A tryptophan beside a proline, in a loop near the end of the chain, is the landmark of this site on the CRISPR-associated endoribonuclease Cas2 from Gammaproteobacteria. The binder is an antibody Fv. Every structure and outcome here comes from prediction, not measurement.

Cas2 target: MAQPIIIYAVCFDISDDRIRRNVGKILLGYGDRVQESVFEIAVKTPYQLHQLIGQLRPLLEESDKLRFYRLCANCREQSHVIGEGRIADWPNAIIIC

Starting Fv: VH: EVQLVESGGGLVQPGGSLRLSCAASGFTFRYSSMHWVRQAPGKGLEWVASIKVLVSLDYYADSVKGRFTISADTSKNTAYLQMNSLRAEDTAVYYCARKAPYYDPRASMSYWGQGTLVTVSS VL: DIQMTQSPSSLSASVGDRVTITCRASQSISKYLAWYQQKPGKAPKLLIYSASTLQSGVPSRFSGSRSGTDFTLTISSLQPEDFATYYCQQYKSSPLTFGEGTKVEIK

Predicted complex (target, then binder):
């Protein structure tokens, strides 16, 4: 049975190497790195997103930037990759808008 | 040091069930993706199942869908493969594996356990 | 599903020989291709990922290359410890798939 998931593109601008590595480590638990500072992640509930934000917020400094862009299934399907890379692979899942 | 130790293999009759365990140490288990790969005697490698531990997103090869269930227990740093309705063609050494360190998201499986043998025979 | 066609299935070579093993993907996998070495009774060991990047601790006599959907593993000067079976694997998309393997034996 396909699992319902909510997808976000996570984009960040973090200059400190230690902070950037820690942010990446946490995000890998939720999804894949698709570019150096861009992840595609999945959560099953809004509560999981809240937990993720709670984990990330204390790591960030005042100048750091981190954004979540929610991706509906149709928007993801209409997205394009140019050059080397791939869109994240979510088999056995239904993307909830 | 990353360690993966499989256990739970053995002899089982067709139609039987078996649960494999993969005890993990030396890395942050909850942020990991874990995989099961099998190798029938004298044959090549076949991917079986994967799980993103933290979010419990599981994936299966077509040959095992509906019969096998991958799961993880973060309190024990252990991944499991529940195998039901076993068939002779499921006879293999089962390896658990973890993908490369989190700094290289494009790397494949860089850490493997020793394997555990499952024999399905009358 | 992406099929990986690996050749040859086996080969015999002498210490010091240059050895090449090829894999062809049934569709584009970009550079998401790994090579593994497996010795009898042991788990596979990652040699190369991203088609051409050596895993840490792997001798430089191993190299990987890509031309479109064709991938090559080369051992520039075969050593006694290199007699093993080699597998390619695509990891672009699920289901993850392996080549059939190439056994490298002593001539």
């Amino acid at each position: 049975m396909a699992q319902p998931i909510i997808i976000y593109a996570v984009c960040f601008d973090i200059s400190d190497d230690r902070i950037r590595r820690n942010v990446g480590k946490i995000l890998l638990g939720y999804g894949d790195r698709v570019q150096e500072s861009v992840f595609e992640i999945a959560v099953k509930t809004p509560y999981q997103l809240h937990q993720l934000i709670g984990q990330l917020r204390p790591l960030l400094e005042e100048s750091d930037k981190l954004r979540f862009y929610r991706l509906c299934a149709n928007c993801r399907e209409q997205s394009h990759v140019i050059g080397e890379g791939r869109i994240a692979d979510w088999p056995n899942a239904i993307i909830i808008c | 040091e990353v360690q993966l130790v499989e256990s739970g293999g053995g002899l089982v009759q067709p139609g039987g069930s078996l649960r494999l365990s993969c005890a993990a140490s030396g890395f942050t288990f909850r942020y990991s993706s874990m995989h099961w790969v099998r190798q029938a005697p004298g044959k090549g490698l076949e991917w079986v199942a994967s799980i993103k531990v933290l979010v419990s997103l599981d994936y299966y090869a077509d040959s095992v869908k509906g019969r096998f269930t991958i799961s993880a227990d973060t309190s024990k740093n252990t991944a499991y493969l529940q195998m039901n309705s076993l068939r002779a063609e499921d006879t293999a050494v089962y390896y658990c594996a973890r993908k490369a360190p989190y700094y290289d998201p494009r790397a494949s499986m860089s850490y493997w356990g020793q394997g555990t043998l499952v024999t399905v025979s009358s | 599903d992406i099929q990986m066609t690996q050749s040859p299935s086996s080969l015999s070579a002498s210490v010091g020989d240059r050895v090449t093993i090829t894999c062809r993907a049934s569709q584009s996998i970009s550079k998401y291709l790994a090579w593994y070495q497996q010795k009898p009774g042991k788990a596979p060991k990652l040699l190369i990922y991203s088609a051409s990047t050596l895993q840490s601790g792997v001798p430089s006599r191993f190299s990987g290359s890509r031309s479109g959907t064709d991938f090559t593993l080369t051992i520039s000067s075969l050593q006694p410890e290199d007699f093993a079976t080699y597998y390619c694997q695509q990891y672009k998309s699920s289901p993850l798939t392996f080549g059939e393997g190439t056994k490298v034996e002593i001539k």

Binder residues carry the label VH or VL, and unlabelled residues belong to Cas2. Numbering is sequential along each chain, not by an antibody scheme. Each mutant is built on and compared with the reference, the best design so far.

## Mutant 1

VH valine 53 goes to leucine and VL proline 95 to arginine. Neither original residue touches Cas2 consistently. Probably, the pair leaves the binder holding the target far less tightly, and the starting design remains the reference. The complex cannot be modelled reliably, so contacts do not explain the loss.

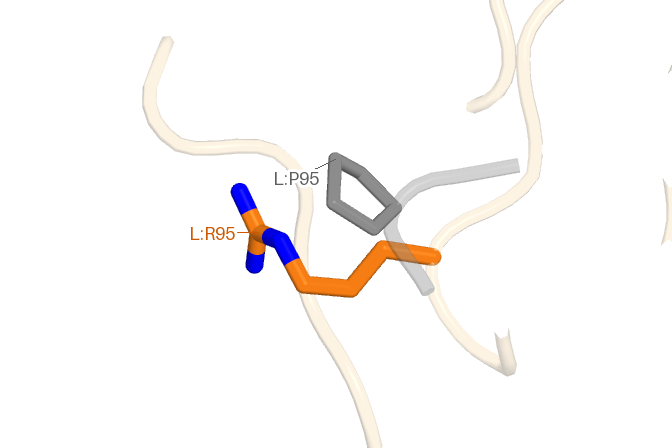
VL proline 95 to arginine is overlaid on the reference pose, old side chain gray and new orange, with no Cas2 residue (blue in other close-ups) near enough to draw. Dashes in these pictures mark polar contacts in a single prediction; a bond that most other predictions lack is treated as absent in the text.

## Mutant 2

VH tyrosine 31 goes to arginine and VL tyrosine 32 to glutamate. The first ring lies against Lys25, Ile26 and Gly29 and hydrogen-bonds to Gln55; the second rests on Arg86. The thing to know about this pair is that it greatly weakens the predicted interaction. No dependable binding mode emerges. Losing either aromatic surface could be responsible, as could a positive charge near Lys25.

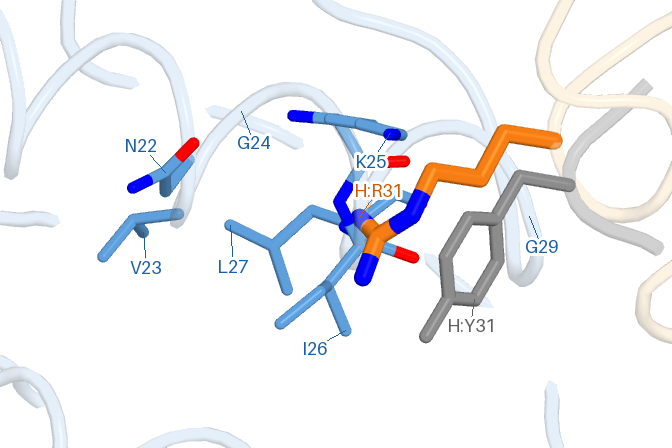
VH tyrosine 31 to arginine is overlaid on the reference pose beside Lys25, Ile26 and Gly29.

## Mutant 3

The substitutions are VH lysine 52 to leucine, VH tyrosine 59 to tryptophan and VL serine 94 to threonine. The lysine forms a salt bridge with Asp32 and meets Gly31 and Trp90. The tyrosine and serine touch Pro91, and the serine also hydrogen-bonds to Asp89. The mutant's predicted grip loosens sharply, and its placement is uncertain. Leucine cannot pair with Asp32, a plausible cause that is not isolated here.

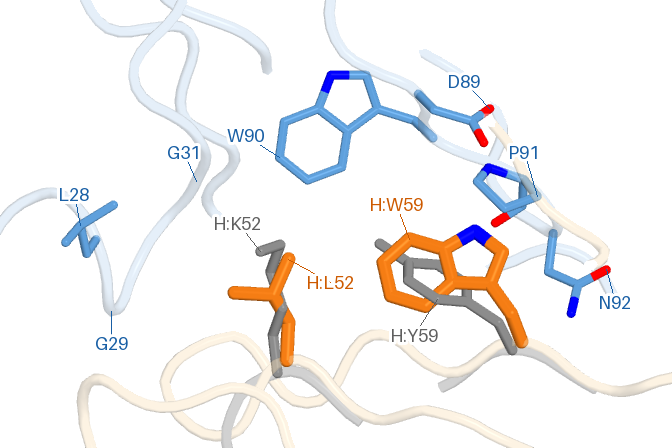
VH lysine 52 to leucine and VH tyrosine 59 to tryptophan are overlaid on the reference pose near Gly31, Trp90 and Pro91.

## Mutant 4

The binder is altered by VH valine 53 to leucine, VH tyrosine 59 to tryptophan and VL proline 95 to arginine. Only the tyrosine has a steady partner beforehand, Pro91. The predicted grip stays about as it was, and the reference stands.

VH Trp59 and VL Arg95 both meet Pro91, while VH Leu53 grazes Gly29. Nearby VH backbone gains hydrogen bonds to Gly29 and Gln48, but VH Thr28 leaves Lys25. The tryptophan alone separates this from mutant 1, so it rescues that combination, perhaps by offering the proline a broader aromatic face.

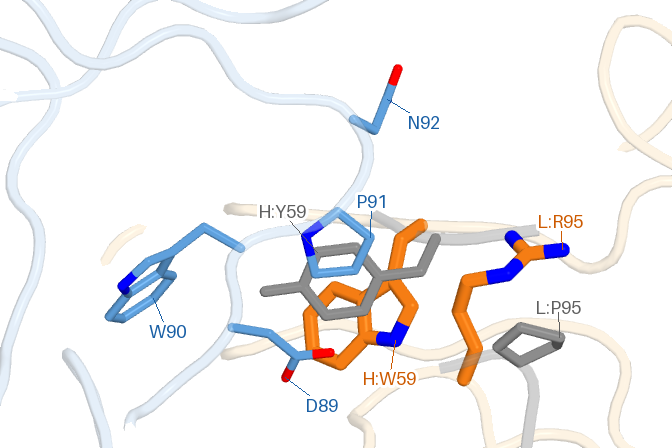
VH tyrosine 59 to tryptophan and VL proline 95 to arginine appear with Asp89, Trp90, Pro91 and Asn92.

## Mutant 5

VH tyrosine 59 to tryptophan and VL proline 95 to arginine now accompany VH tyrosine 102 to arginine, which replaces a ring touching Arg21. The mutant's affinity probably rises above the reference, and all three substitutions carry forward.

VH Trp59 rests on Pro91, VL Arg95 brushes Asp89 and Pro91, and VH Arg102 only grazes Arg33. VL Lys92 newly reaches Arg86. Better enclosure of the Pro91 loop may explain the gain, though no single substitution can claim it.

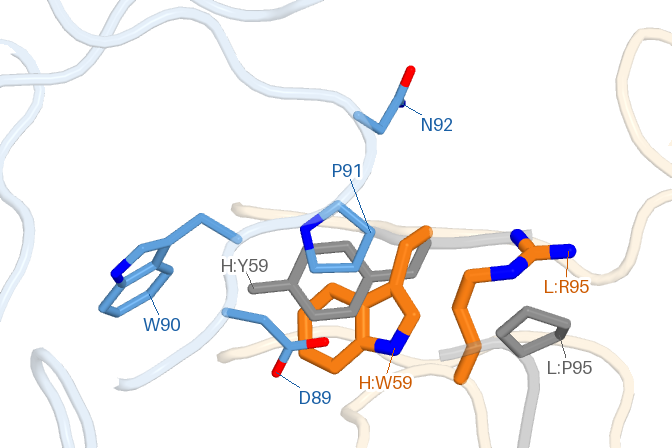
VH tyrosine 59 to tryptophan and VL proline 95 to arginine are shown by the Cas2 loop from Asp89 to Asn92.

## Mutant 6

VH tyrosine 31 goes to threonine, VH leucine 54 to asparagine and VL serine 30 to lysine. The tyrosine covers the Lys25 helix, the leucine touches Gly29 and Tyr30, and the serine hydrogen-bonds to Glu84. The short version: much worse predicted binding. There is no trustworthy structure, but small polar replacements in VH plausibly cover the helix poorly.

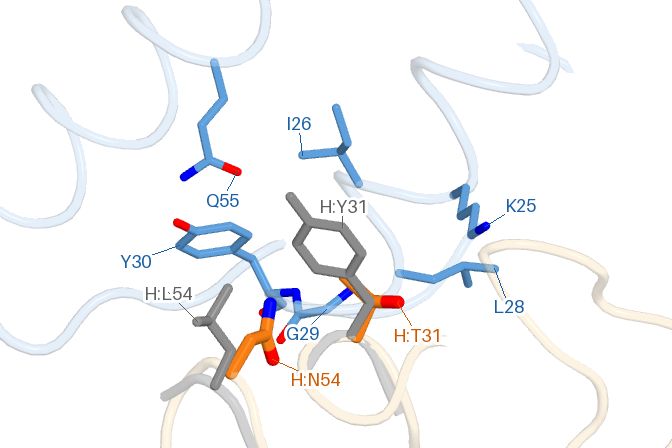
VH tyrosine 31 to threonine and VH leucine 54 to asparagine are overlaid on the reference pose near Lys25, Gly29 and Tyr30.

## Mutant 7

This mutant combines VH lysine 52 to arginine, VH aspartate 58 to glutamate and VL tyrosine 32 to serine. The lysine bonds to Asp32 and the backbone of Leu28 and Gly31, the aspartate bonds to Gln3 and Asn92, and the tyrosine meets Arg86. Probably, these changes leave binding far weaker. The modelled arrangement is unreliable. Both VH charges are conserved, which suggests that side-chain geometry or the missing VL ring matters.

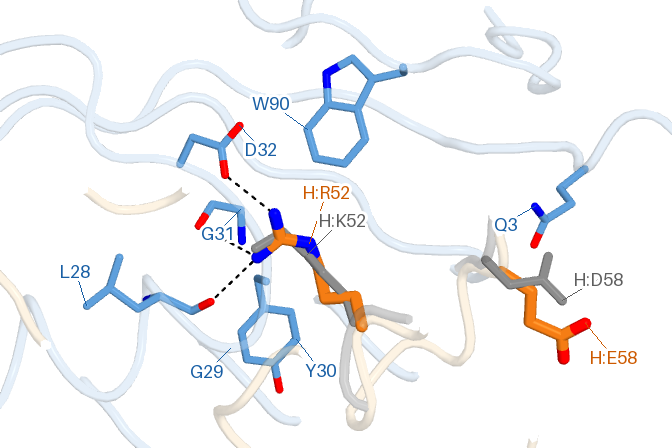
VH lysine 52 to arginine and VH aspartate 58 to glutamate appear with Gln3, Gly31, Asp32 and Trp90.

## Mutant 8

VH tyrosine 31 goes to glutamate, VH leucine 57 to methionine and VH tryptophan 59 back to tyrosine. The leucine nestles among Gln3, Ile5, Lys44 and Trp90, while the two rings cover the Lys25 helix and Pro91 respectively. The main point is that this set greatly weakens the computed interaction. No clear placement results, possibly because three packing surfaces change at once.

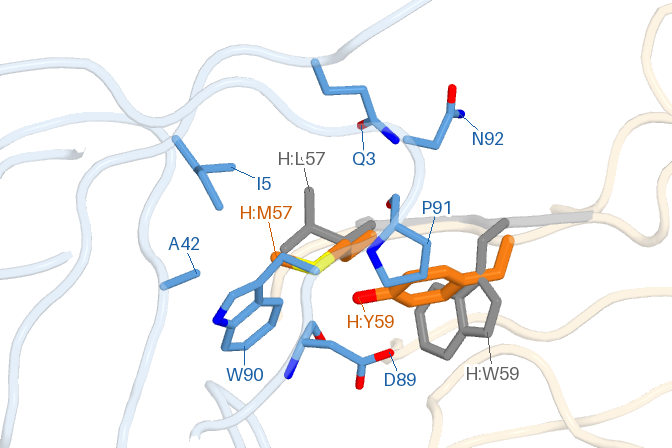
VH leucine 57 to methionine and VH tryptophan 59 to tyrosine are overlaid on the reference pose near Ile5, Trp90 and Pro91.

## Mutant 9

VH serine 56 goes to methionine and VH aspartate 58 to lysine. The serine's backbone hydrogen-bonds to Lys44, and the aspartate engages Gln3 and Asn92. The mutant's modelled grip loosens.

Those hydrogen bonds disappear, leaving VH Met56 skimming Lys44 and VH Lys58 skimming Pro91. Between them, VH Leu57 loses Gln3 and Lys44, so the original polar neighbours may help to seat it.

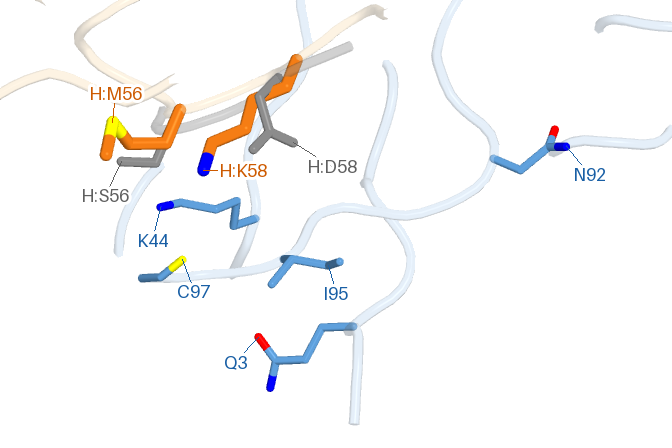
VH serine 56 to methionine and VH aspartate 58 to lysine appear with Gln3, Lys44 and Asn92.

## Mutant 10

The binder is altered by VH lysine 52 to asparagine and VH tryptophan 59 to isoleucine, replacing partners of Asp32 and Pro91 respectively. Its predicted grip is thereby greatly loosened, and the complex is poorly defined. Short, neutral asparagine presumably cannot reproduce the lysine's bonds, and isoleucine offers the proline no aromatic face.

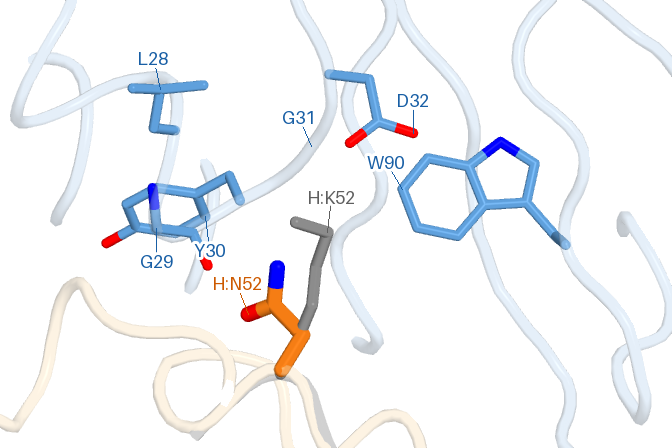
VH lysine 52 to asparagine is overlaid on the reference pose near Leu28, Gly31, Asp32 and Trp90.

## Mutant 11

VH tyrosine 31 goes to proline, VH leucine 57 to tryptophan and VH arginine 102 to lysine. The originals touch the Lys25 helix, the Ile5 and Trp90 patch and, faintly, Arg33. Affinity probably sinks far below the reference. New contacts cannot be assigned, but proline may distort CDR-H1 and tryptophan may overfill the leucine's space.

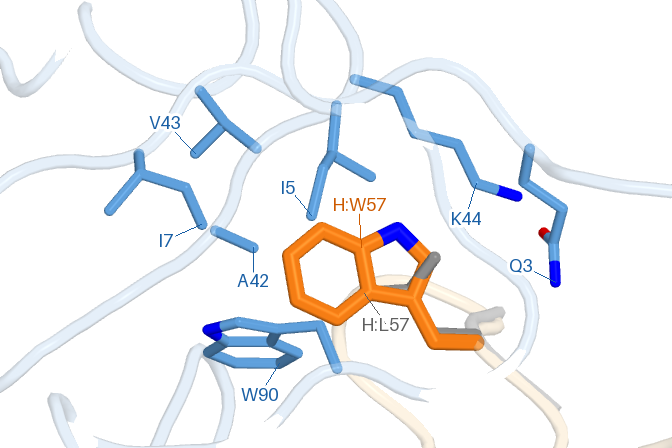
VH leucine 57 to tryptophan is overlaid on the reference pose among Gln3, Ile5, Lys44 and Trp90.

## Mutant 12

VL serine 94 goes to aspartate and VL arginine 95 to tyrosine. The serine hydrogen-bonds to Asp89 and touches Pro91, and the arginine brushes both. In short, binding is likely much worse. The model settles on no convincing complex. A carboxylate facing Asp89 could turn a hydrogen bond into repulsion, although the tyrosine may contribute too.

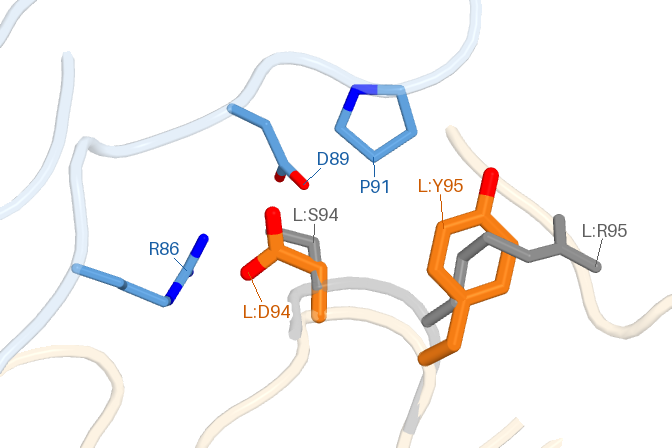
VL serine 94 to aspartate and VL arginine 95 to tyrosine appear with Arg86, Asp89 and Pro91.

## Mutant 13

VH tyrosine 31 to glutamate joins VH lysine 52 to arginine, changing the ring on the Lys25 helix and the partner of Asp32. The pair is expected to leave the binder attached far less tightly, and its position is unresolved. Both charges look complementary to Cas2, so shape may count for more than charge here.

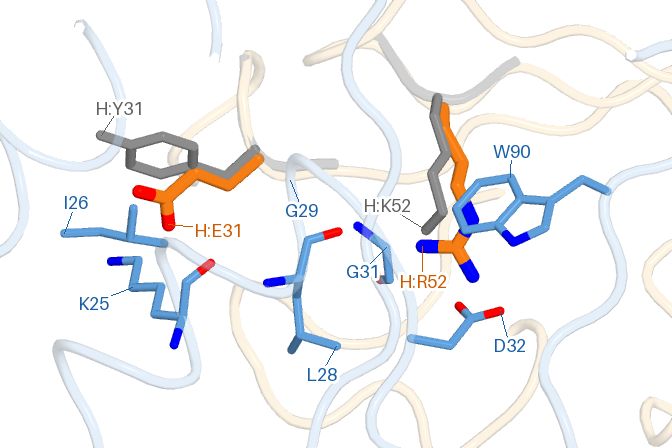
VH tyrosine 31 to glutamate and VH lysine 52 to arginine are overlaid on the reference pose near Lys25, Gly29 and Asp32.

## Mutant 14

In CDR-H3, VH arginine 102 returns to tyrosine, VH arginine 106 goes to tyrosine and VH serine 110 to alanine. The first grazes Arg33, and the others have no lasting contact. The thing to know is that this set strengthens the predicted interaction, making it the new reference.

VH Tyr102 lies against Arg21, Lys25 and Leu28, and its backbone hydrogen-bonds to Arg33. VH Tyr106 bonds to the Gly85 backbone, while VH Ala110 finds no steady partner. Removing two arginines near a basic surface plausibly helps alongside the added contacts.

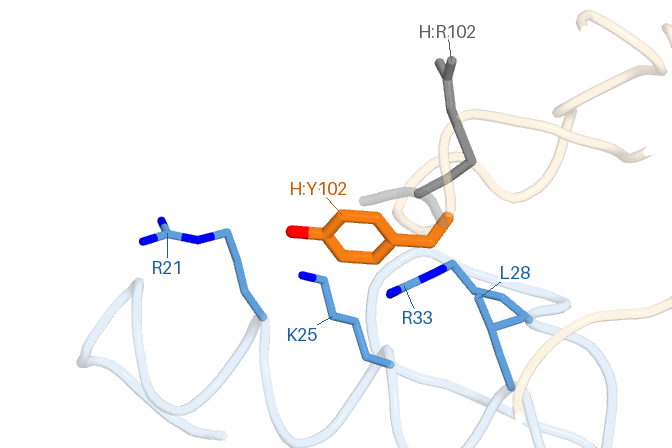
VH arginine 102 to tyrosine appears with Arg21, Lys25, Leu28 and Arg33.

## Mutant 15

VH tyrosine 31 goes to asparagine, VH leucine 54 to phenylalanine and VL serine 93 to aspartate. The VH pair covers the helix around Gly29, and the serine lightly touches Asp89. The mutant's computed grip loosens.

VH Asn31 bonds to the Lys25 backbone but lacks the ring's packing, whereas VH Phe54 keeps Gly29 and Tyr30. VL Asp93 sits close to Asp89, whose backbone loses a bond from VL Ser94. Reduced helix coverage and repulsion between the acids are both plausible causes.

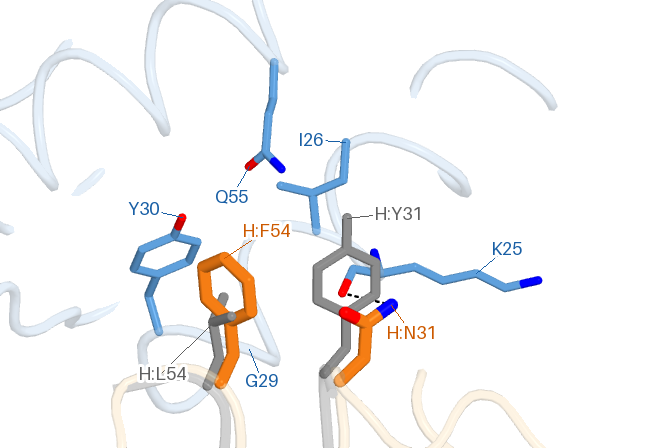
VH tyrosine 31 to asparagine and VH leucine 54 to phenylalanine appear with Lys25, Ile26, Gly29 and Tyr30.

## Mutant 16

The binder is altered by VH tyrosine 102 to aspartate and VL serine 93 to threonine. The ring touches Arg21, Lys25 and Leu28, and the serine brushes Asp89. The predicted grip is thereby tightened, and both substitutions enter the reference.

VH Asp102 retains the Leu28 contact and the backbone bond to Arg33, and VL Thr93 still only brushes Asp89. VH Pro105 gains Val34 and VH Lys52 gains Tyr30. A small acid may suit the basic surroundings, though no salt bridge appears and the threonine's share is unknown.

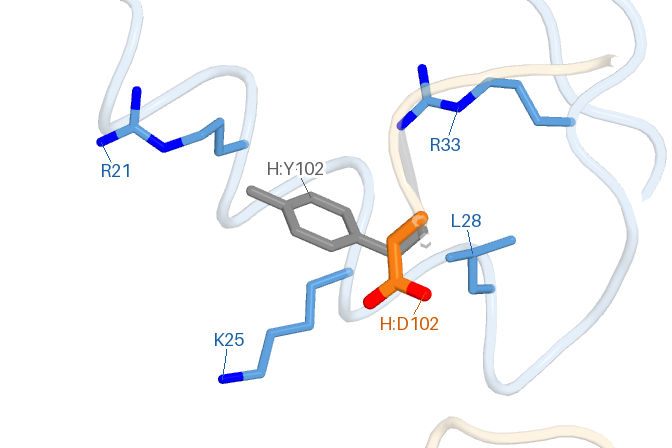
VH tyrosine 102 to aspartate appears with Arg21, Lys25, Leu28 and Arg33.

## Mutant 17

VH leucine 57 goes to methionine, VH tryptophan 59 to tyrosine and VL threonine 93 to serine. The leucine contacts Gln3, Ile5, Lys44 and Trp90, the tryptophan covers Pro91, and the threonine grazes Asp89. Affinity probably sinks below the reference.

VH Met57 keeps only Ile5, while the other two positions keep their partners. VH Asp58 also loses its backbone bond to Asn92. Branched leucine seems to fill this hollow better, but the two reversions may also cost something.

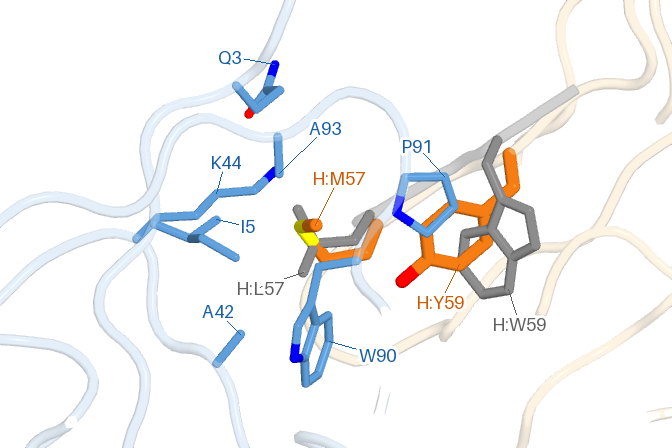
VH leucine 57 to methionine and VH tryptophan 59 to tyrosine appear with Gln3, Ile5, Lys44, Trp90 and Pro91.

## Mutant 18

VH aspartate 104 goes to histidine, VH tyrosine 106 to lysine and VL arginine 95 to phenylalanine. The originals respectively skim Arg33, bond to the Gly85 backbone and rest on Pro91. The short version: likely much worse binding.

VL Phe95 keeps Pro91, but VH His104 has no steady partner, and VH Lys106 gives up the hydrogen bond and lies against Arg86. Like-charge repulsion is a reasonable suspect.

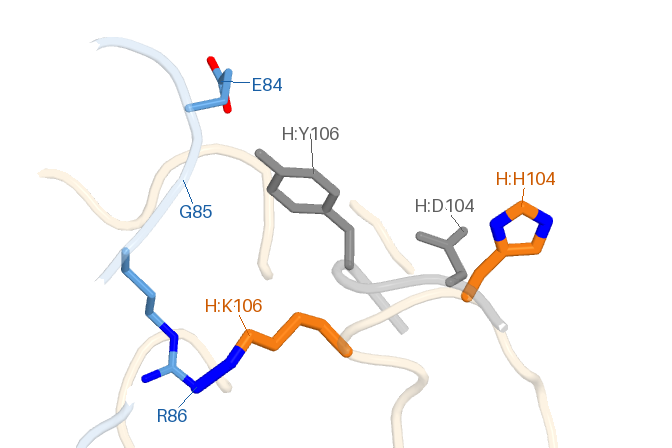
VH tyrosine 106 to lysine and VH aspartate 104 to histidine appear with Glu84, Gly85 and Arg86.

## What the predictions favor

Mutant 16 is the best design overall, with far better predicted binding than the start. It carries VH Trp59, VH Asp102, VH Tyr106, VH Ala110, VL Thr93 and VL Arg95.

Final Fv: VH: EVQLVESGGGLVQPGGSLRLSCAASGFTFRYSSMHWVRQAPGKGLEWVASIKVLVSLDWYADSVKGRFTISADTSKNTAYLQMNSLRAEDTAVYYCARKAPDYDPYASMAYWGQGTLVTVSS VL: DIQMTQSPSSLSASVGDRVTITCRASQSISKYLAWYQQKPGKAPKLLIYSASTLQSGVPSRFSGSRSGTDFTLTISSLQPEDFATYYCQQYKTSRLTFGEGTKVEIK

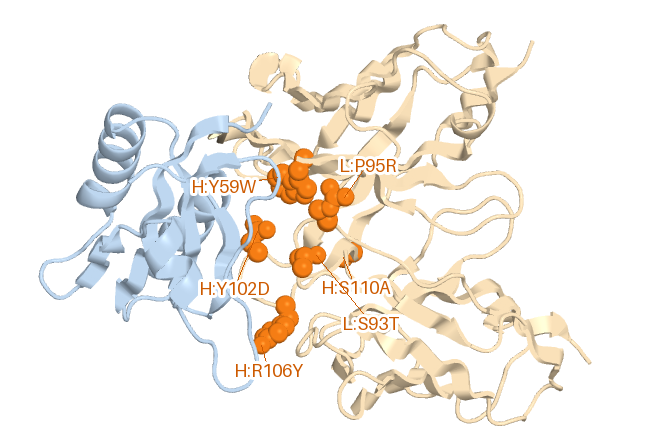
The whole final complex shows Cas2 in pale blue and the binder in pale orange, with side chains that differ from the start as orange spheres.

Every mutant changes several residues, so preferences at single positions are inferences. CDR-H2 carries much of the modelled interface. The predictions favor lysine at VH 52 for Asp32 and the nearby backbone, a hydrophobic side chain at VH 54, leucine at VH 57 flanked by serine and aspartate, and a broad aromatic at VH 59 against Pro91.

Around that core, they favor tyrosine at VH 31 on the Lys25 helix, and tyrosines at VH 106 and VL 32 by Gly85 and Arg86. A small acid suits VH 102, and serine suits VL 94 beside Asp89. They argue against added positive charge in CDR-H3, acids at VL 93 or VL 94, and replacing VH Tyr31, VH Lys52 or VH Leu57, even where the substitution looks conservative.